Designing a nanobody against a RelE/StbE family toxin

A tyrosine sits in a short loop between two helical stretches of the target, just beyond a run rich in glutamate. The target is a type II toxin-antitoxin mRNA interferase of the RelE/StbE family from a Gammaproteobacteria bacterium, and the binder is a 124-residue nanobody. Every structure and outcome here is a computational prediction, judged at the interface rather than measured.

Target sequence: MLMSSMIVSNDECYGTYHREAKRKGPRKPPRQISSDEKYEENLENHNYSNDIVDEIKKITQLFIERKDTVLRSNHNAHELDGPLIGFSSLHLYPSEYGDRDIVILYKIHRDDHVVLHKIGSHEYVYGKSKRK

Starting nanobody: QVQLQESGGGLEQAGDSLRLSCAASGLTSSTSAMGWFRQAPGKEREFVAYILRVIGLAYYTNSVKGRFTISRDNAKNTVYLQMNSLKPEDTAVYYCARRRRGRPNIYNPDNYYWGQGTQVTVSS

Computed backbone of the complex, before any changes:
Amino acid sequence: MLMSSMIVSNDECYGTYHREAKRKGPRKPPRQISSDEKYEENLENHNYSNDIVDEIKKITQLFIERKDTVLRSNHNAHELDGPLIGFSSLHLYPSEYGDRDIVILYKIHRDDHVVLHKIGSHEYVYGKSKRK
Amino acid sequence: QVQLQESGGGLEQAGDSLRLSCAASGLTSSTSAMGWFRQAPGKEREFVAYILRVIGLAYYTNSVKGRFTISRDNAKNTVYLQMNSLKPEDTAVYYCARRRRGRPNIYNPDNYYWGQGTQVTVSS
Repeated sequence: MLMSSMIVSNDECYGTYHREAKRKGPRKPPRQISSDEKYEENLENHNYSNDIVDEIKKITQLFIERKDTVLRSNHNAHELDGPLIGFSSLHLYPSEYGDRDIVILYKIHRDDHVVLHKIGSHEYVYGKSKRK
Repeated sequence: QVQLQESGGGLEQAGDSLRLSCAASGLTSSTSAMGWFRQAPGKEREFVAYILRVIGLAYYTNSVKGRFTISRDNAKNTVYLQMNSLKPEDTAVYYCARRRRGRPNIYNPDNYYWGQGTQVTVSS
């Protein structure tokens, strides 16, 4: 059972071209993606522009293809602590300005399955718990 | 309450096309991502396709990739499954599915509410 960020198809990393596999060396299968109900609700309510939707799709594909170095370097993907221990987050864009303040809260289970939990502003995702 | 009504099943020959529809009523708008499963005689219900409502991401099982297309009409709260290049192995009862709250794994049949099912039969 497979999950893909592409509208049309599931990706098979180990079975490319749908031919007998002639590939050398081990490859990990593509990750599965699931969405929490809150994540889907966030997408509906934010009504993001097409360029932002395209970025969300690109990031979903990066998870599926296991491009974790790109997620860390370009999107500041990292594990969280404190009240959100056990979750990770990333930023769609390198600067946090206006309508580009978009964070994805997620969790990776056993390095195989990404569950997308929330998407929204820094304040929405991390909460308003601020102290001096 | 949410009700799911499938339609469009029937008897087809191999190579033909068929379009299934699933209308959702009862308006649970915030969690309206929907999909299709199918169950062949003597087999377990299996994932076919799933579509997120807002951004149009669609997921397919490998055996239908390139032949089936899931789409949606949000104004009508309706999801479609366009089934092209039908094969006898596509013969099954097709179930419209809507995900249960708090159940993030989209591949687990236990995480869904189901429609009544519509029979698709493909003869060689």

Residues are numbered sequentially along each chain, not by an antibody scheme. Substitutions are always in the binder, and each trial is compared with the parent, the best design so far. The first parent has no reliably modelled position on the target.

1. What I106E and Y107V do, basically, is reduce predicted binding. They replace two bulky CDR3 side chains with an acid and a smaller branched one. Neither parent nor variant docks convincingly, so there are no contacts to explain the loss, and the pair is dropped.

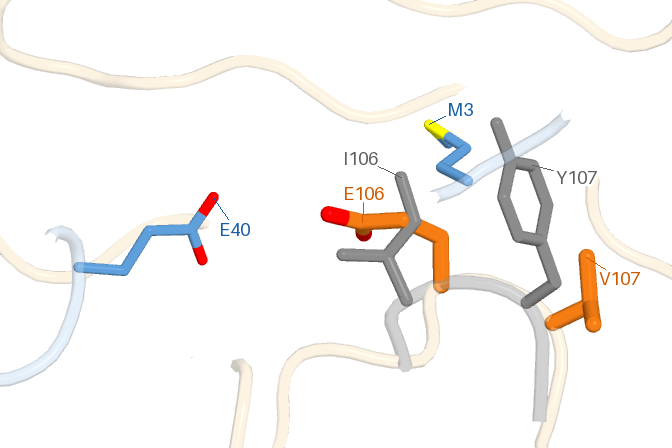
I106E and Y107V near target M3 and E40, with the old binder laid onto the new pose, old side chains in gray, new ones in orange and target residues in blue. Only one of the repeated predictions is pictured each time, with dashes for its possible hydrogen bonds; the text goes by what most predictions agree on, which may be fewer bonds.

2. For R101Y with N105A, the predicted outcome is a loss of affinity. CDR3 gives up a positive charge and an amide, but the placement remains too uncertain to say whether either matters. The parent stays.

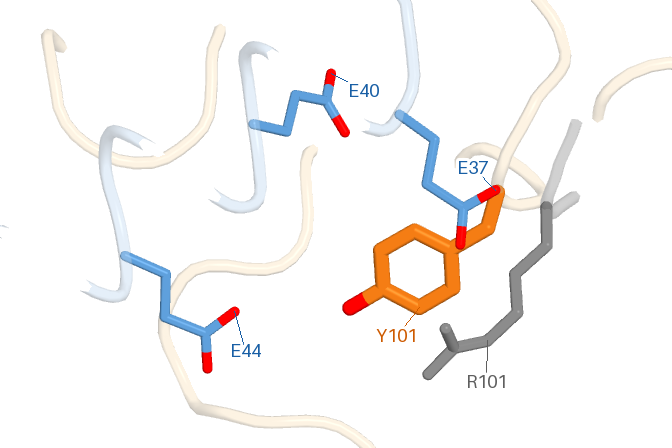
R101Y with target E37, E40 and E44, the old binder laid onto the new pose.

3. Following I55L and Y107P, the complex shows impaired binding in the model. One substitution reshapes an aliphatic side chain in CDR2, and the other puts a rigid proline in CDR3. Again no dependable pose offers an explanation, and neither is kept.

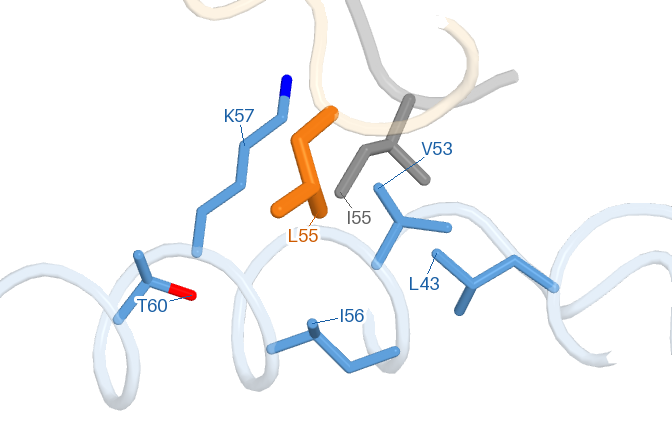
I55L with target L43, V53, I56, K57 and T60.

4. What I55Y does is greatly boost predicted binding. The nanobody now takes up a credible position, with its new tyrosine resting against target L43, Y48 and V53 and hydrogen-bonding to the backbone of L43, H46 and Y48. Tyrosine seems to suit this spot because its ring can cover nonpolar side chains while its hydroxyl reaches the exposed main chain of the loop. This variant becomes the parent.

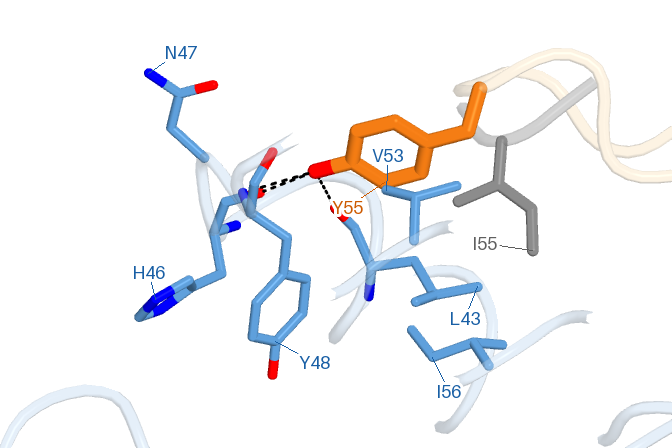
I55Y with target L43, H46, Y48 and V53.

5. R99K and P104T come next, and the predicted outcome is a gain of affinity. In CDR3, R99 has a salt bridge to target E40 and a hydrogen bond to the S35 backbone, whereas lysine only grazes S35. Threonine at 104 keeps proline's backbone hydrogen bond to target S34, adds a hydrogen bond to D36, and lies against D36 and V115. Binder Y59 also gains a hydrogen bond to target S35. The new contacts plausibly outweigh the lost salt bridge, though neither substitution is tested alone. Both are carried forward.

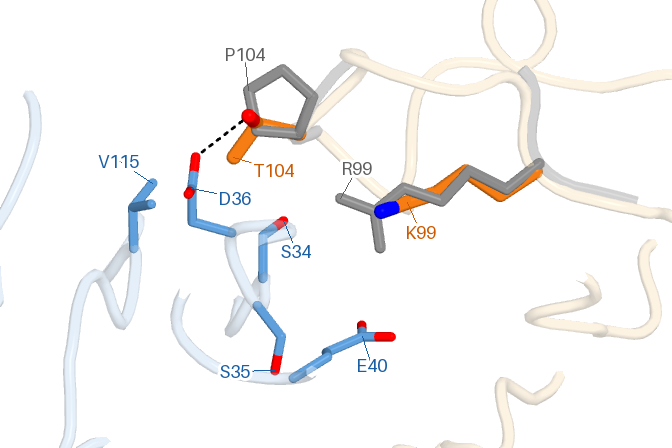
P104T and R99K with target S34, S35, D36, E40 and V115, the old binder laid onto the new pose.

6. Following Y55F and N105I, modelled binding is severely impaired. The variant no longer docks reliably. Phenylalanine keeps the ring but lacks the hydroxyl that bonds to the target's loop, and isoleucine replaces an amide lying against target H113. The missing hydroxyl is a reasonable suspect, but N105I may share the blame. Both are discarded.

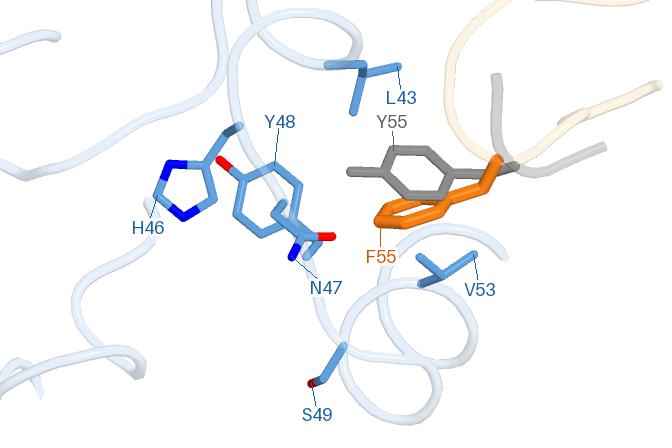
Y55F with target L43, H46, Y48 and V53, the variant laid onto the earlier design's pose.

7. Y55D, basically, reduces predicted binding. Aspartate makes no lasting contact, probably being too short for the loop backbone and too polar for target L43 and V53. Nearby, binder L52 picks up target Y39, and binder R53 moves from target E44 to E40, gaining a backbone hydrogen bond. These contacts apparently do not make up for the tyrosine, which stays.

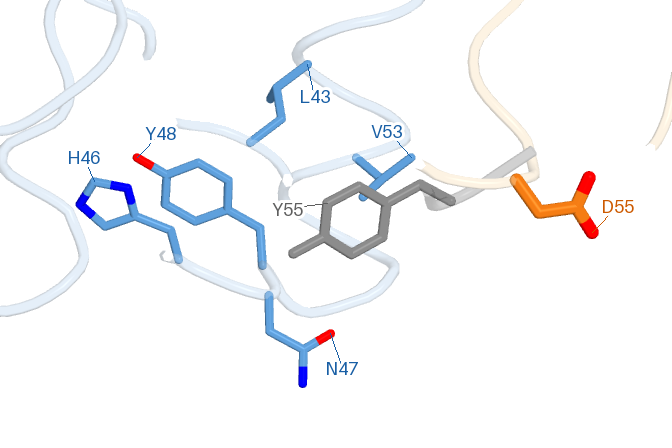
Y55D with target L43, H46, Y48 and V53.

8. For V54S with Y55G, the prediction is a large loss of affinity. V54 leans on target L43 and E44, while serine retains only L43. Glycine keeps none of the tyrosine's contacts, and binder R53 again leaves target E44 for a backbone hydrogen bond to E40. Stripping bulk from neighboring CDR2 positions likely leaves this patch poorly covered. The parent stands.

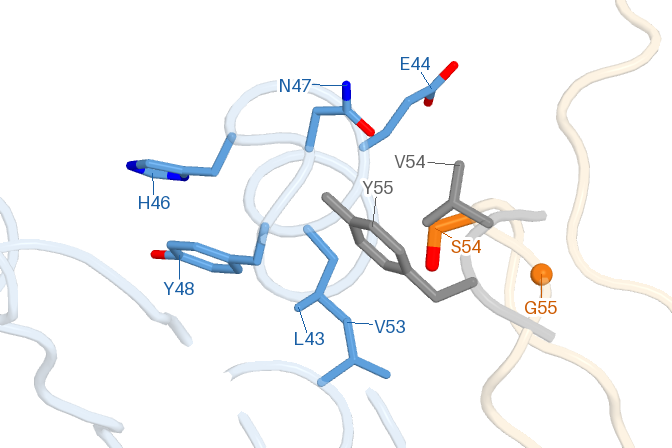
Y55G and V54S with target L43, E44, H46, Y48 and V53.

9. Following L52T and T104A, the complex shows much weaker predicted binding. In the parent, L52 rests against target E40, while T104 bonds to D36 and touches V115. Threonine shortens the first side chain and alanine removes the hydroxyl and a methyl from the second, and the pose becomes unreliable. Either change could be responsible, and neither is kept.

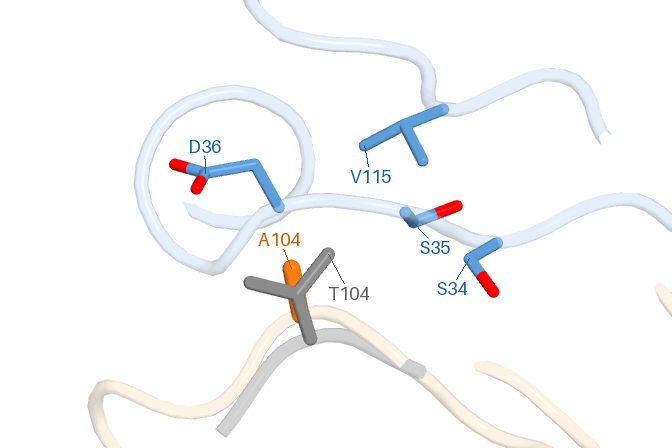
T104A with target S34, S35, D36 and V115.

10. What Y55I and R101K do is sharply reduce predicted binding. Isoleucine, the starting residue, still touches target L43 and V53 but loses Y48 and the loop hydrogen bonds. K101 lies against target E37 without arginine's salt bridge. The pose shifts, taking binder V54 off target L43 and letting K99 bond to target E40 and the S35 backbone. Nonpolar contact alone seems insufficient at 55, although the loss at 101 may contribute. The pair is dropped.

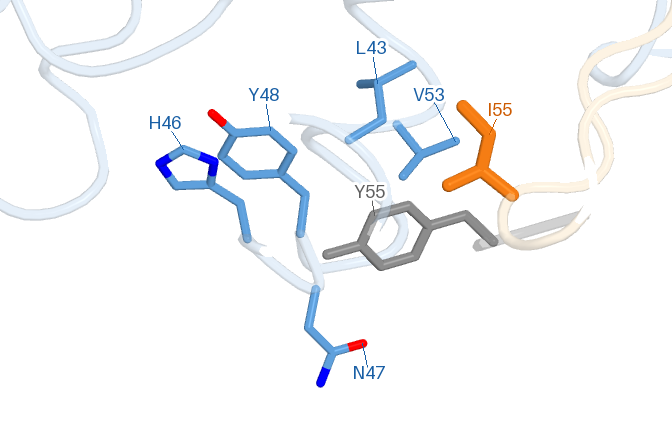
Y55I with target L43, H46, Y48 and V53.

11. With Y107N, the predicted outcome is a large loss of affinity. This CDR3 tyrosine lies along the target strand at Q32 and I33 and hydrogen-bonds to the I33 backbone. Asparagine merely brushes target M1 and H113, and the binder shifts, with K99 gaining a hydrogen bond to the target's S35 backbone. As a lone substitution, it suggests that a small polar group cannot replace the tyrosine's reach and flat surface. Y107 stays.

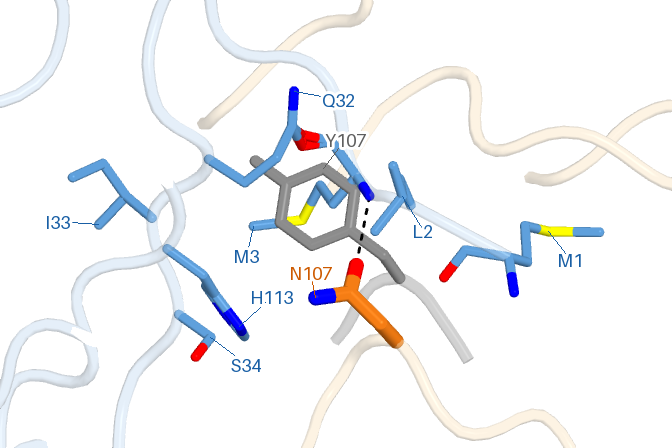
Y107N with target M1, Q32, I33 and H113.

12. Following G102K, modelled binding is essentially unchanged. Both residues hydrogen-bond to target E37 through their own backbone, which may be why adding this flexible side chain matters little. Binder Y107 gains contact with target H113 to no clear benefit, and glycine is retained.

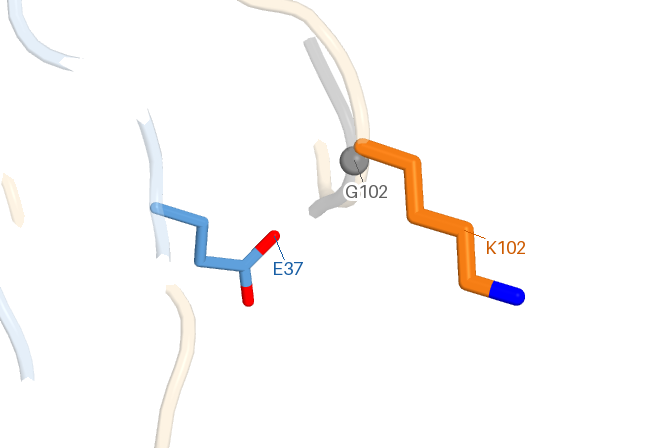
G102K with target E37.

13. What L57I and R103G do, basically, is boost predicted binding. Binder residue 57, in CDR2, sits against target K57 before and after, and neither residue at 103 holds a stable contact. Elsewhere, binder T31 meets target E37 and Y55 gains a backbone hydrogen bond to target K57. Meanwhile, Y55 loses its bond to the L43 backbone and binder R53 loses a salt bridge to target E44. This exchange does not clearly explain the gain or credit either substitution. Both enter the parent.

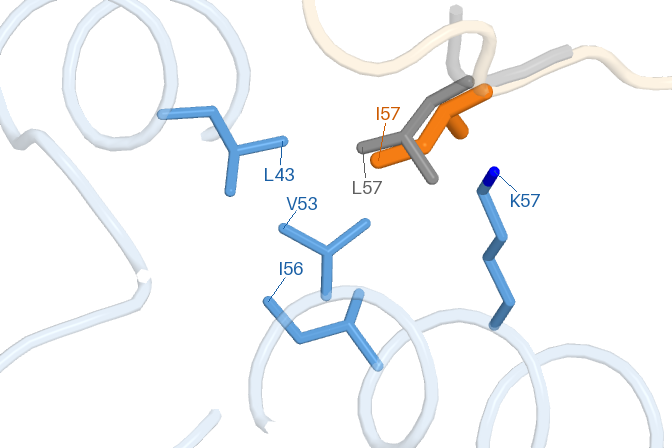
L57I with target L43, V53, I56 and K57.

14. For Y55N, the prediction is a steep loss of affinity. Asparagine touches only target V53, giving up L43, Y48 and all the tyrosine's hydrogen bonds. Binder I57 gains target V53, but binder T31 and Y59 lose their packing against target E37 and S35, respectively. The amide is probably too short to do the hydroxyl's job, and it is not kept.

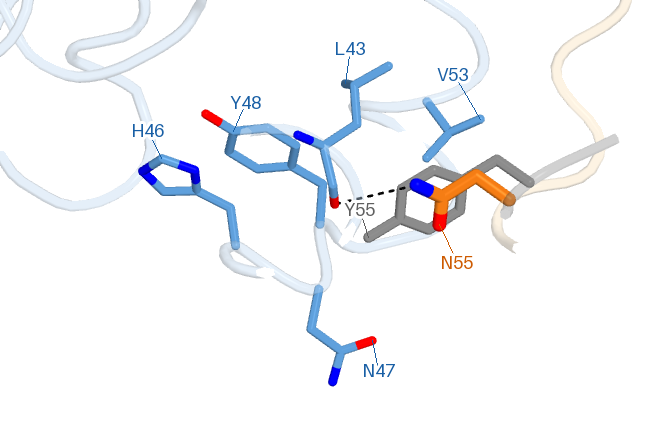
Y55N with target L43, H46, Y48 and V53.

15. Following Y59F and G102L, predicted binding is badly impaired. The variant has no trustworthy pose. In the parent, CDR2's Y59 nestles against target I33, S35 and T60 and hydrogen-bonds to S35, which phenylalanine's side chain cannot do. The earlier tolerance of lysine at 102 points toward the lost hydroxyl, but leucine may disturb the backbone bond to target E37 where lysine does not. Both are discarded.

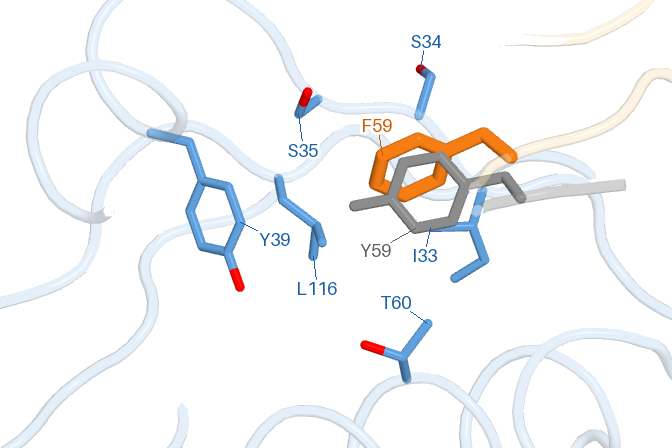
Y59F with target I33, S35, Y39 and T60.

The best design overall comes from trial 13 and carries I55Y, L57I, R99K, R103G and P104T. It is predicted to bind far better than the start, with a confidently modelled interface.

Final nanobody: QVQLQESGGGLEQAGDSLRLSCAASGLTSSTSAMGWFRQAPGKEREFVAYILRVYGIAYYTNSVKGRFTISRDNAKNTVYLQMNSLKPEDTAVYYCARKRRGGTNIYNPDNYYWGQGTQVTVSS

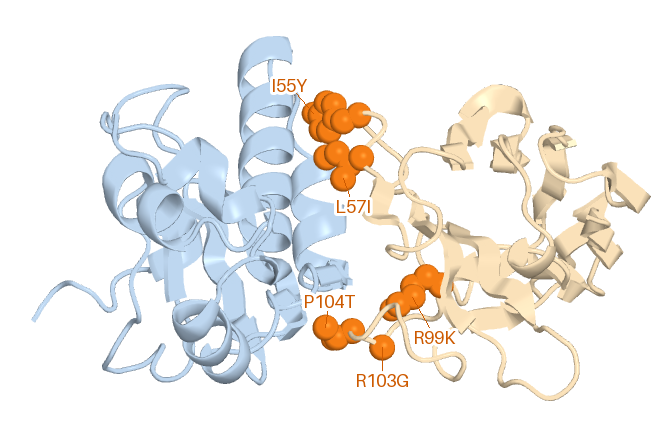
The whole final complex, with the target in pale blue, the binder in pale orange and side chains that differ from the start as orange spheres.

Against this target, the predictions favor tyrosine at binder position 55 above all, with a ring to cover target L43, Y48 and V53 and a hydroxyl to reach the backbone of H46 and Y48. They also favor tyrosine at 107, lying against target Q32 and H113 and bonding to the I33 backbone.

Support for the other positions comes from contacts and paired substitutions, so it is less certain. The models favor tyrosine at binder 59 for target S35, threonine at 104 for D36 and V115, and arginine at 101 for the acidic E37 and E41. Aliphatic side chains at binder 52, 54 and 57 cover the target's helices, and binder Y50 hydrogen-bonds to target E40. At binder 102 the contact is through the backbone, and glycine and lysine serve about equally.

The predictions argue against shrinking the tyrosines at 55 and 107, whether to a small polar residue or, at 55, a purely aliphatic one. They also suggest caution about removing the hydroxyls at 55, 59 and 104, since every variant lacking one that its parent has fares worse.